Researcher: A loop glutamate, met by charged and hydrophobic binder side chains alike, marks the site on this Burkholderiaceae lipoprotein.

The target sequence is: MRWRSSGFIVLGCVLLLPGCGATERAAAVPYAITVDVAPDVNLDVNRKPAPIVLKVFQLRAASTFDGADFFSLQDKPGNVLGADLLGTDRMILRPGESRTLHYSGNVEAGAIGVVAEYRMLEKNRWRLTVPLPRAKPLNLYKFWQTSPGELKLSIAVRNGGLALNDARGRP

The starting minibinder, 74 residues long, is: DERLFYYLYMEMRYAYLDLRERLRARGASDEELDEADREFKERQEAFEALRGIRSSRLYRAFAYRFYRWLELLA

Predicted starting complex, target first:
Amino acid sequence: MRWRSSGFIVLGCVLLLPGCGATERAAAVPYAITVDVAPDVNLDVNRKPAPIVLKVFQLRAASTFDGADFFSLQDKPGNVLGADLLGTDRMILRPGESRTLHYSGNVEAGAIGVVAEYRMLEKNRWRLTVPLPRAKPLNLYKFWQTSPGELKLSIAVRNGGLALNDARGRP
Amino acid sequence: DERLFYYLYMEMRYAYLDLRERLRARGASDEELDEADREFKERQEAFEALRGIRSSRLYRAFAYRFYRWLELLA
Repeated sequence: MRWRSSGFIVLGCVLLLPGCGATERAAAVPYAITVDVAPDVNLDVNRKPAPIVLKVFQLRAASTFDGADFFSLQDKPGNVLGADLLGTDRMILRPGESRTLHYSGNVEAGAIGVVAEYRMLEKNRWRLTVPLPRAKPLNLYKFWQTSPGELKLSIAVRNGGLALNDARGRP
Repeated sequence: DERLFYYLYMEMRYAYLDLRERLRARGASDEELDEADREFKERQEAFEALRGIRSSRLYRAFAYRFYRWLELLA
């Protein structure tokens, strides 16, 4: 009976479908971060805008990063972050600069940590954590814009601290 | 106190970054800049080690020596 073979084929298709999710979704999702630096950023002792150091941390999980003090994150962040630290990137940004950073991603990454080295730490939000969508872009992560090949995020570095721009480009 | 520690930490760090840029603009080699970076990192780590002592006097004394080092580097 040819119809009994049809049940066999359907079972085979079911087996193929589970394999797709586990293996093919191991591929890293690329993402880009656009950093917009305000022209009045990081005022010096003469109240003049000055360059600011920004660090981007690729994290397995955010909890240790969220609890770390500023100084522990500066020189040897691996000592405090341990296995959560998947990568770091450091840059110097000038007032009014806009820069886009591209990352190939990491399958184990669950969040992005951002640190801005403001001269006046107590007056500025110097730390920001953004969850990475692991399965697919989610509406609760309004800050990630989706596209066919890359997730996109926009961050403002301004006097007063770090801020996320919404995925629709609204401030 | 903690505020003074952080203030001096950031001022020393940005003072070094500014000097480093001036050294590069005056033609310092990559090897010279790498050596200066190592010396800066050692001093920054030494200052961080003072944090737990909570002595404004020690923080200011360290900063004085740090700025003397910057003058020699210039």

How do they fit together?

Modeller: That glutamate is target Glu117. The binder's first helix lies across it, the nearby Arg119, and a hydrophobic patch formed by target Phe70, Phe71 and Leu121. The second helix and the following loop face target Asp75 and Asp69. Every structure and binding outcome here is computed, and none is measured.

Researcher: Binder Tyr14, in the first helix, rests against target Ile52, Val53, Glu117 and Arg119 and hydrogen bonds to the backbone of Val53 and Glu117. Could changing tyrosine 14 to threonine boost affinity?

Modeller: No, predicted binding falls sharply, and the starting design remains the parent. The variant has no reliable placement on the target. Threonine keeps a hydroxyl but is probably too short to reach that backbone or fill the ring's space.

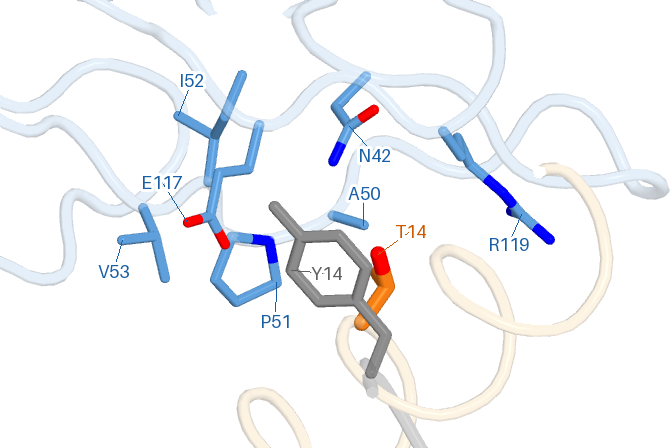
Tyrosine 14 to threonine, with the old side chain in gray, the new one in orange, and target residues including Ile52, Val53 and Glu117 in blue. Here and below, any dashes link polar atoms that lie close in one sampled model; the discussion ignores those that don't recur across predictions.

Researcher: Binder Tyr6, also in the first helix, covers the hydrophobic patch and hydrogen bonds to the backbone of target Tyr118. Would one anticipate weaker binding from tyrosine 6 to leucine together with tyrosine 14 to glutamate?

Modeller: Yes, much weaker binding is anticipated, with no convincing complex. The replacements cannot be separated, though a glutamate at 14 would lose the ring and bring negative charge toward target Glu117.

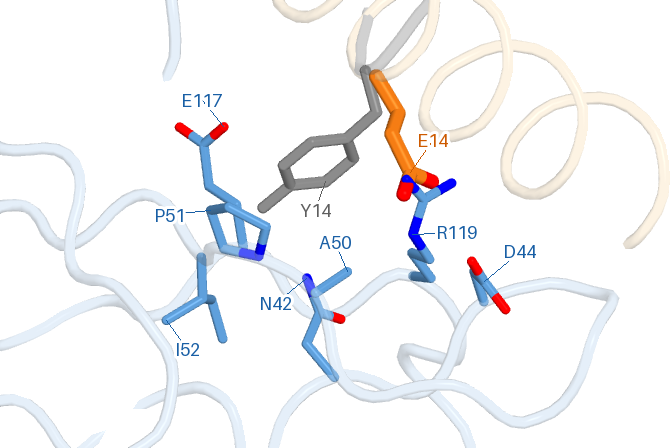
Tyrosine 14 to glutamate, overlaid on the parent's pose, near target Ile52, Glu117 and Arg119.

Researcher: Binder Met10 sits against target Phe70 and Glu117, while Arg22, further along the binder's first helix, makes no lasting contact. Is the effect of methionine 10 to asparagine with arginine 22 to glutamate positive, negative or null?

Modeller: Strongly negative in the prediction, which leaves the binder's position uncertain. I suspect the short, polar asparagine is a poor substitute beside a phenylalanine ring, although the charge reversal could contribute.

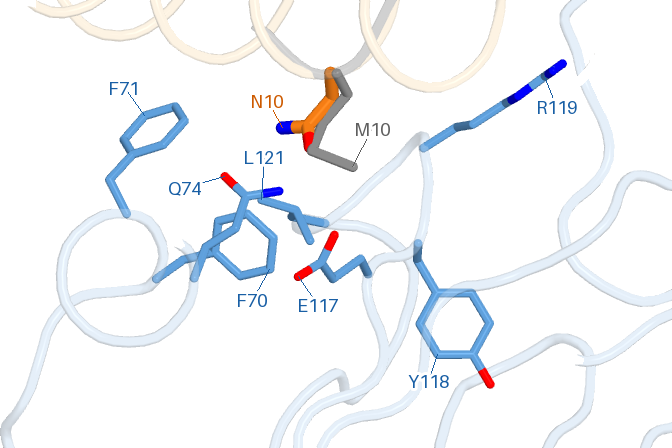
Methionine 10 to asparagine, among target Phe70, Phe71, Glu117 and Leu121.

Researcher: Binder Glu11, in the first helix, forms a salt bridge with target Arg119. Binder Arg51, in the loop, pairs with target Asp69 and leans on Phe71. What does glutamate 11 to aspartate with arginine 51 to valine do to the strength of the complex?

Modeller: Nothing notable is predicted, so the parent stays. Aspartate keeps the salt bridge, while valine loses touch with the target. Binder Tyr6 gives up target Phe70 and the hydrogen bond to Tyr118, but binder Met10 and Glu48 gain packing against target Leu121 and Phe71, respectively, which may offset the losses.

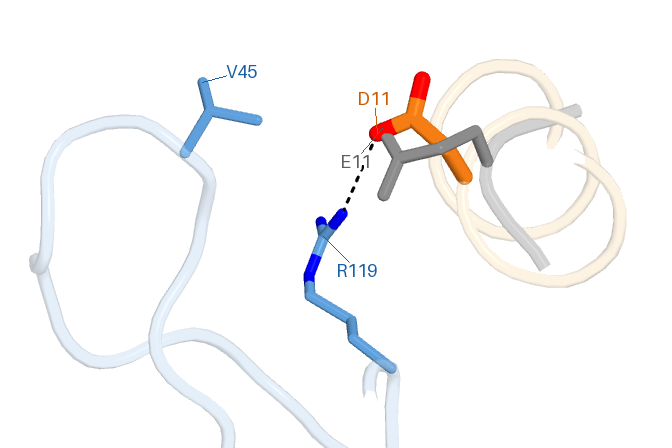
Glutamate 11 to aspartate, beside target Val45 and Arg119.

Researcher: Could methionine 10 to tyrosine alone, next to target Phe70 and Glu117, boost binding?

Modeller: No, it is expected to reduce binding greatly. No dependable pose emerges, perhaps because a rigid ring cannot fit where the flexible methionine lies.

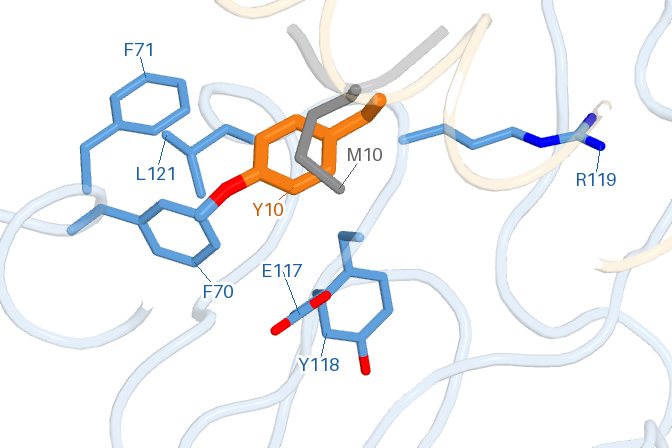
Methionine 10 to tyrosine, with target Phe70, Glu117 and Leu121.

Researcher: Binder Arg13, in the first helix, lies against target Glu117 and forms a salt bridge with it, but is close to the target's positive Lys55 and Arg90. Binder Tyr64, in the third helix, has no regular contact. Would one anticipate poorer binding from arginine 13 to lysine with tyrosine 64 to arginine?

Modeller: No, one would anticipate better binding, and both replacements enter the parent. Lys13 keeps the bridge and stays near target Lys55, but is no longer close to Arg90. Less repulsion may explain the gain, though position 64 could share the credit. Binder Tyr6 meanwhile loses its contact with target Phe70 and its hydrogen bond to Tyr118.

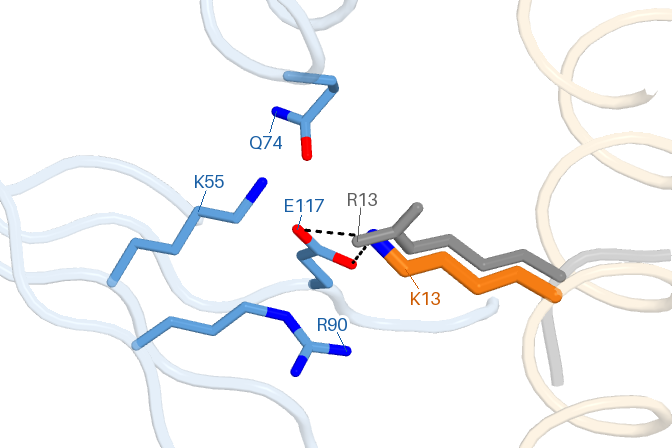
Arginine 13 to lysine, among target Lys55, Gln74, Arg90 and Glu117.

Researcher: Is the effect of glutamate 11 to lysine, at the bridge to target Arg119, positive, negative or null?

Modeller: Negative, by prediction. Lys11 finds no stable partner. Since aspartate preserves the bridge, a negative charge seems to be what suits this spot.

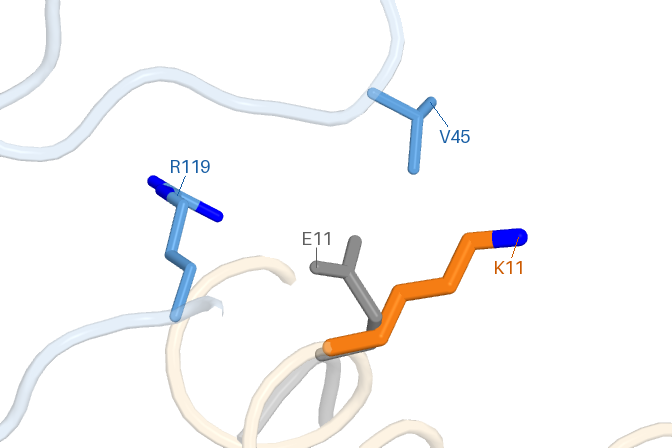
Glutamate 11 to lysine, beside target Val45 and Arg119.

Researcher: In this parent, Met10 touches target Phe70, Glu117 and Arg119, and binder Lys13 pairs with that glutamate. What does methionine 10 to phenylalanine with lysine 13 to arginine do to the complex?

Modeller: It weakens the modelled complex severely, leaving no clear binding mode. Arginine at 13 is compatible with the starting pose, so the ring at 10 is the likelier cause.

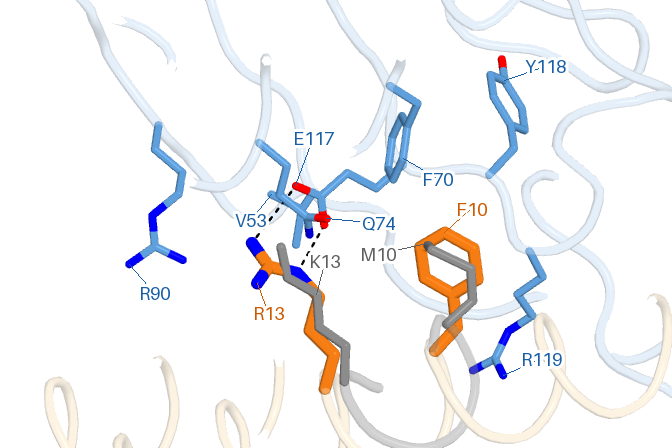
Methionine 10 to phenylalanine and lysine 13 to arginine, with target Phe70, Arg90 and Glu117.

Researcher: Binder Phe5, early in the first helix, contacts target Phe71. Could phenylalanine 5 to valine, with methionine 10 to tryptophan beside target Phe70, improve affinity?

Modeller: No, predicted affinity drops steeply, and the binder cannot be placed with confidence. Tryptophan probably crowds the site, while valine may cover target Phe71 less well.

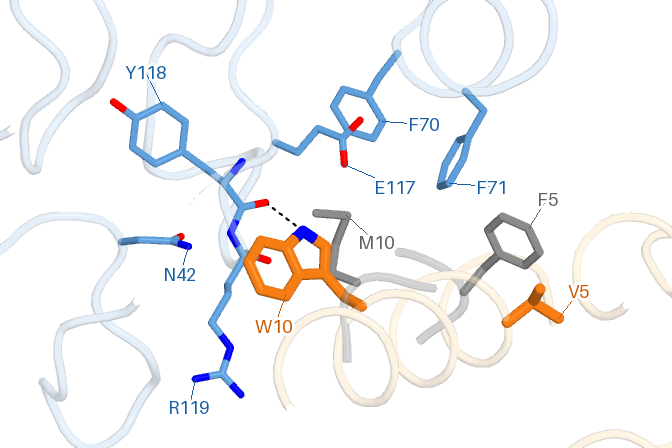
Methionine 10 to tryptophan and phenylalanine 5 to valine, near target Phe70, Phe71 and Glu117.

Researcher: Would one anticipate weaker binding from arginine 51 to methionine, where the loop meets target Asp69 and Phe71?

Modeller: Yes, weaker binding is anticipated. Methionine still rests on the ring but cannot form the salt bridge. That loss is a plausible cause, yet the valine variant also lacks the bridge and holds level, perhaps through its second replacement or its shifted packing.

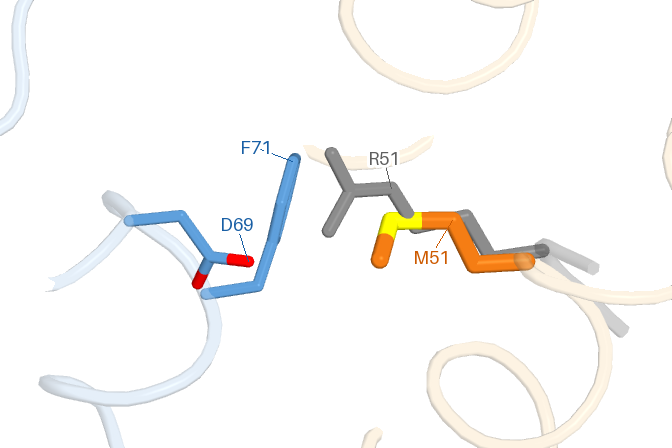
Arginine 51 to methionine, beside target Asp69 and Phe71.

Researcher: On the current parent, where Met10 also reaches target Arg119, is methionine 10 to tyrosine positive, negative or null?

Modeller: Strongly negative again in the prediction, with no settled pose. Having lysine at 13 apparently makes no extra room for a ring.

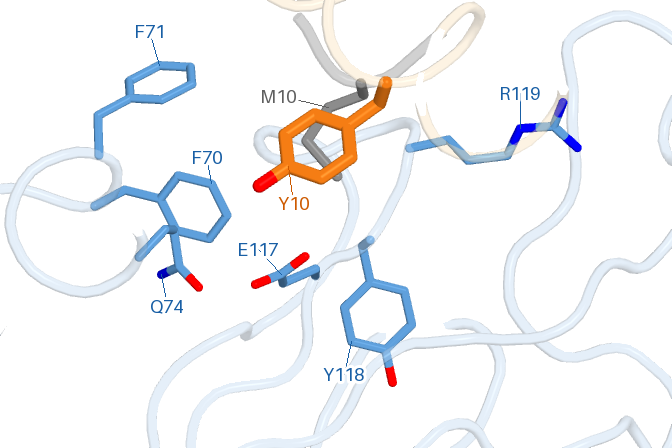
Methionine 10 to tyrosine, with target Phe70, Gln74, Glu117 and Arg119.

Researcher: Binder Lys13 bridges to target Glu117 while sitting near target Lys55. What does lysine 13 to glutamate do to the complex?

Modeller: It weakens the predicted complex. Glu13 forms a salt bridge with target Arg90, and binder Tyr6 recovers its earlier contacts, but the new negative charge lies close to target Glu117. Trading attraction for repulsion there seems to outweigh the gains.

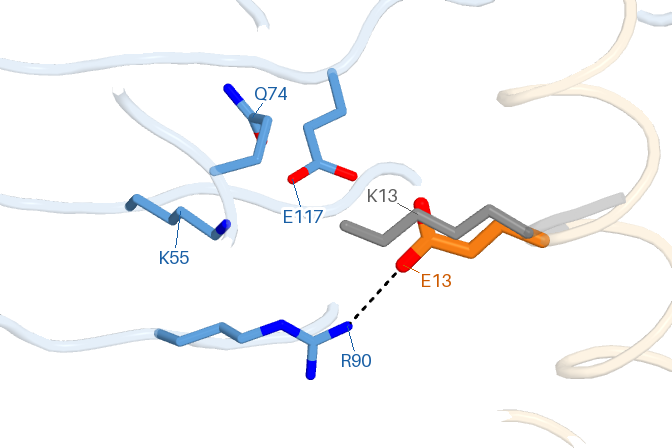
Lysine 13 to glutamate, among target Lys55, Gln74, Arg90 and Glu117.

Researcher: Binder Glu45, in the second helix, sits near the like-charged target Asp75, and binder Arg54, in the loop, has no persistent contact. Could glutamate 45 to arginine with arginine 54 to glycine boost binding?

Modeller: Yes, it is predicted to, and both replacements carry forward. Arg45 only grazes target Asp75, and binder Glu48 is no longer close to that aspartate. Relief of repulsion seems likely, though glycine's effect on the loop cannot be separated from it.

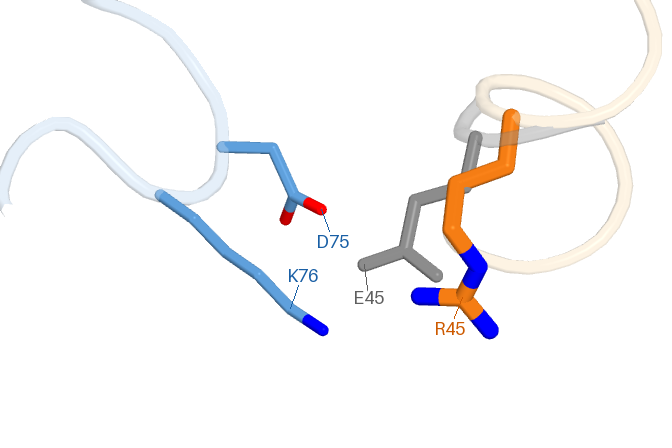
Glutamate 45 to arginine, beside target Asp75 and Lys76.

Researcher: Binder Met10 still meets target Phe70, Glu117 and Arg119, while binder Glu21, in the first helix, has no regular partner. Would one anticipate poorer binding from methionine 10 to asparagine with glutamate 21 to arginine?

Modeller: Yes, far poorer binding is anticipated, and no trustworthy complex emerges. Asparagine fares badly alongside two different distant replacements, which points toward lost hydrophobic packing at 10.

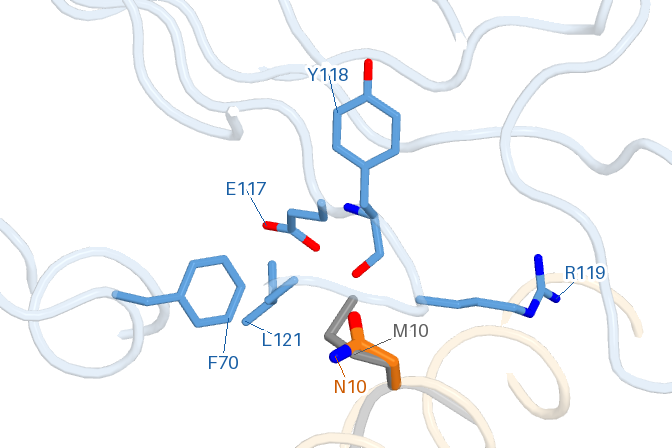
Methionine 10 to asparagine, overlaid on the parent's pose, near target Phe70, Glu117 and Leu121.

Researcher: Binder Glu11 and Arg51 pair with target Arg119 and Asp69, respectively. Is the effect of glutamate 11 to tryptophan with arginine 51 to methionine positive, negative or null?

Modeller: The computed effect is strongly negative, and the placement becomes doubtful. Neither new side chain can form a salt bridge. Methionine alone costs less on an earlier parent, so the bulky, uncharged tryptophan probably adds to the damage.

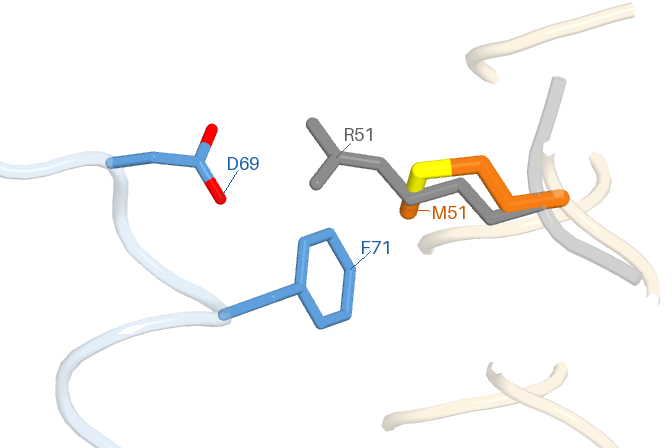
Arginine 51 to methionine, overlaid on the parent's pose, beside target Asp69 and Phe71.

Researcher: Binder Tyr6 now rests on target Phe71 and Leu121. What does tyrosine 6 to serine do to the strength of the complex?

Modeller: It strengthens the modelled complex, and serine joins the parent. Ser6 merely brushes those two residues, but binder Tyr7, Tyr9 and Met10 gain packing against target Met120, Gln74 and Leu121, respectively, while binder Leu17 leaves target Ile92. Removing the ring may let the helix settle into a better fit.

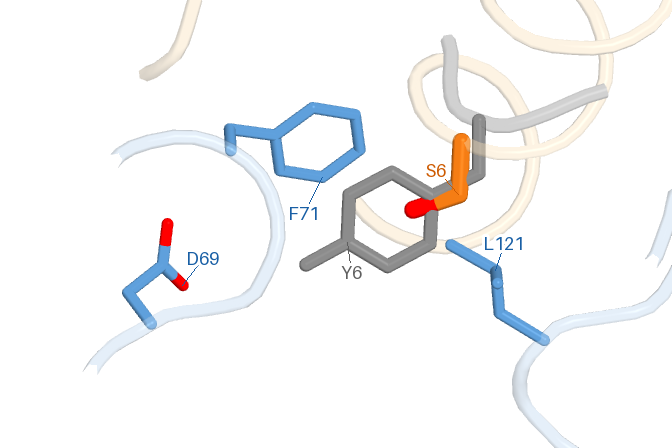
Tyrosine 6 to serine, near target Asp69, Phe71 and Leu121.

Researcher: Binder Tyr9 lies on target Phe71 and Gln74, and binder Tyr14 still holds the backbone of target Val53 and Glu117. Could tyrosine 9 to phenylalanine with tyrosine 14 to aspartate raise affinity?

Modeller: No, expected affinity is far lower, with no well-defined pose. Phenylalanine removes only a hydroxyl, so I suspect the aspartate, which is short and ringless like the other replacements at 14.

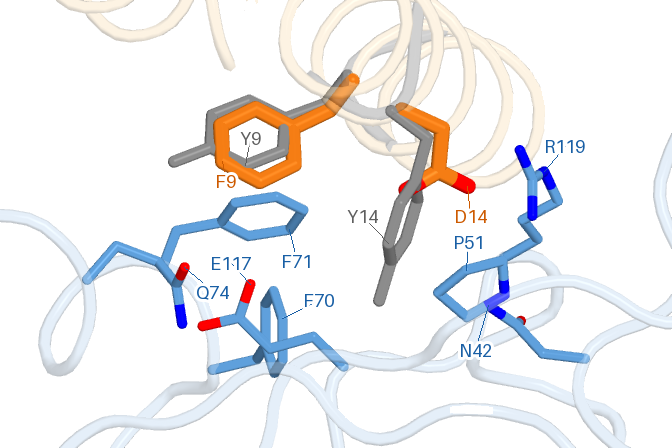
Tyrosine 14 to aspartate and tyrosine 9 to phenylalanine, overlaid on the parent's pose, near target Phe71, Gln74 and Glu117.

Researcher: In the first helix, binder Phe5 touches target Phe71 and binder Tyr7 touches target Met120. Would one anticipate weaker binding from phenylalanine 5 to tyrosine with tyrosine 7 to phenylalanine?

Modeller: No, comparable binding is anticipated, and the parent stays. Both rings keep their partners, suggesting that a hydroxyl matters little at either position.

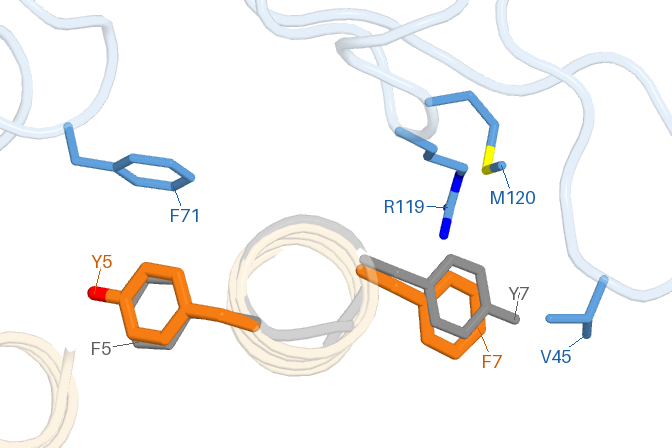
Tyrosine 7 to phenylalanine and phenylalanine 5 to tyrosine, near target Phe71, Arg119 and Met120.

Researcher: Which design ranks highest overall?

Modeller: The one combining tyrosine 6 to serine, arginine 13 to lysine, glutamate 45 to arginine, arginine 54 to glycine and tyrosine 64 to arginine. It is predicted to bind far better than the start, with a confidently modelled interface in which binder Arg45 forms a salt bridge with target Asp75 and binder Lys13 also hydrogen bonds to target Gln74.

Its sequence is: DERLFSYLYMEMKYAYLDLRERLRARGASDEELDEADREFKERQRAFEALRGIGSSRLYRAFARRFYRWLELLA

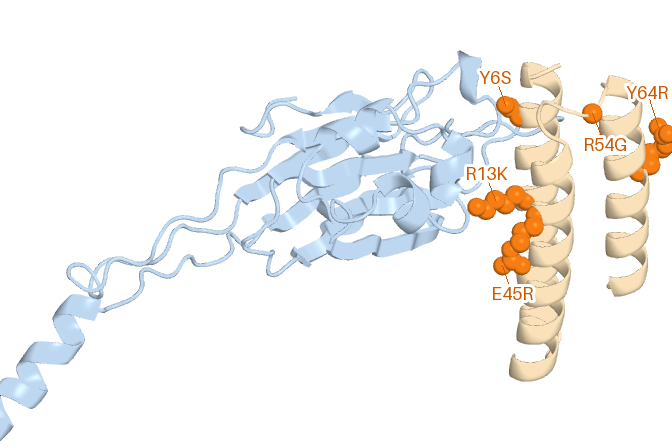
The whole final complex, with the target in pale blue, the binder in pale orange, and the side chains that differ from the start as orange spheres.

Researcher: What does this target want from a binder?

Modeller: The predictions favor a first helix anchored by a flexible, hydrophobic methionine at 10 and a tyrosine at 14 that reaches the target's backbone. Aromatic rings at 5, 7 and 9 cover target Phe71 and Met120, while a small serine suits 6. The favored charges complement the target's: an acid at 11 for Arg119, lysine at 13 for Glu117 and, less certainly, arginines at 45 and 51 for Asp75 and Asp69. The predictions argue against rings or asparagine at 10, small or acidic side chains at 14, and reversed charges at 11 or 13.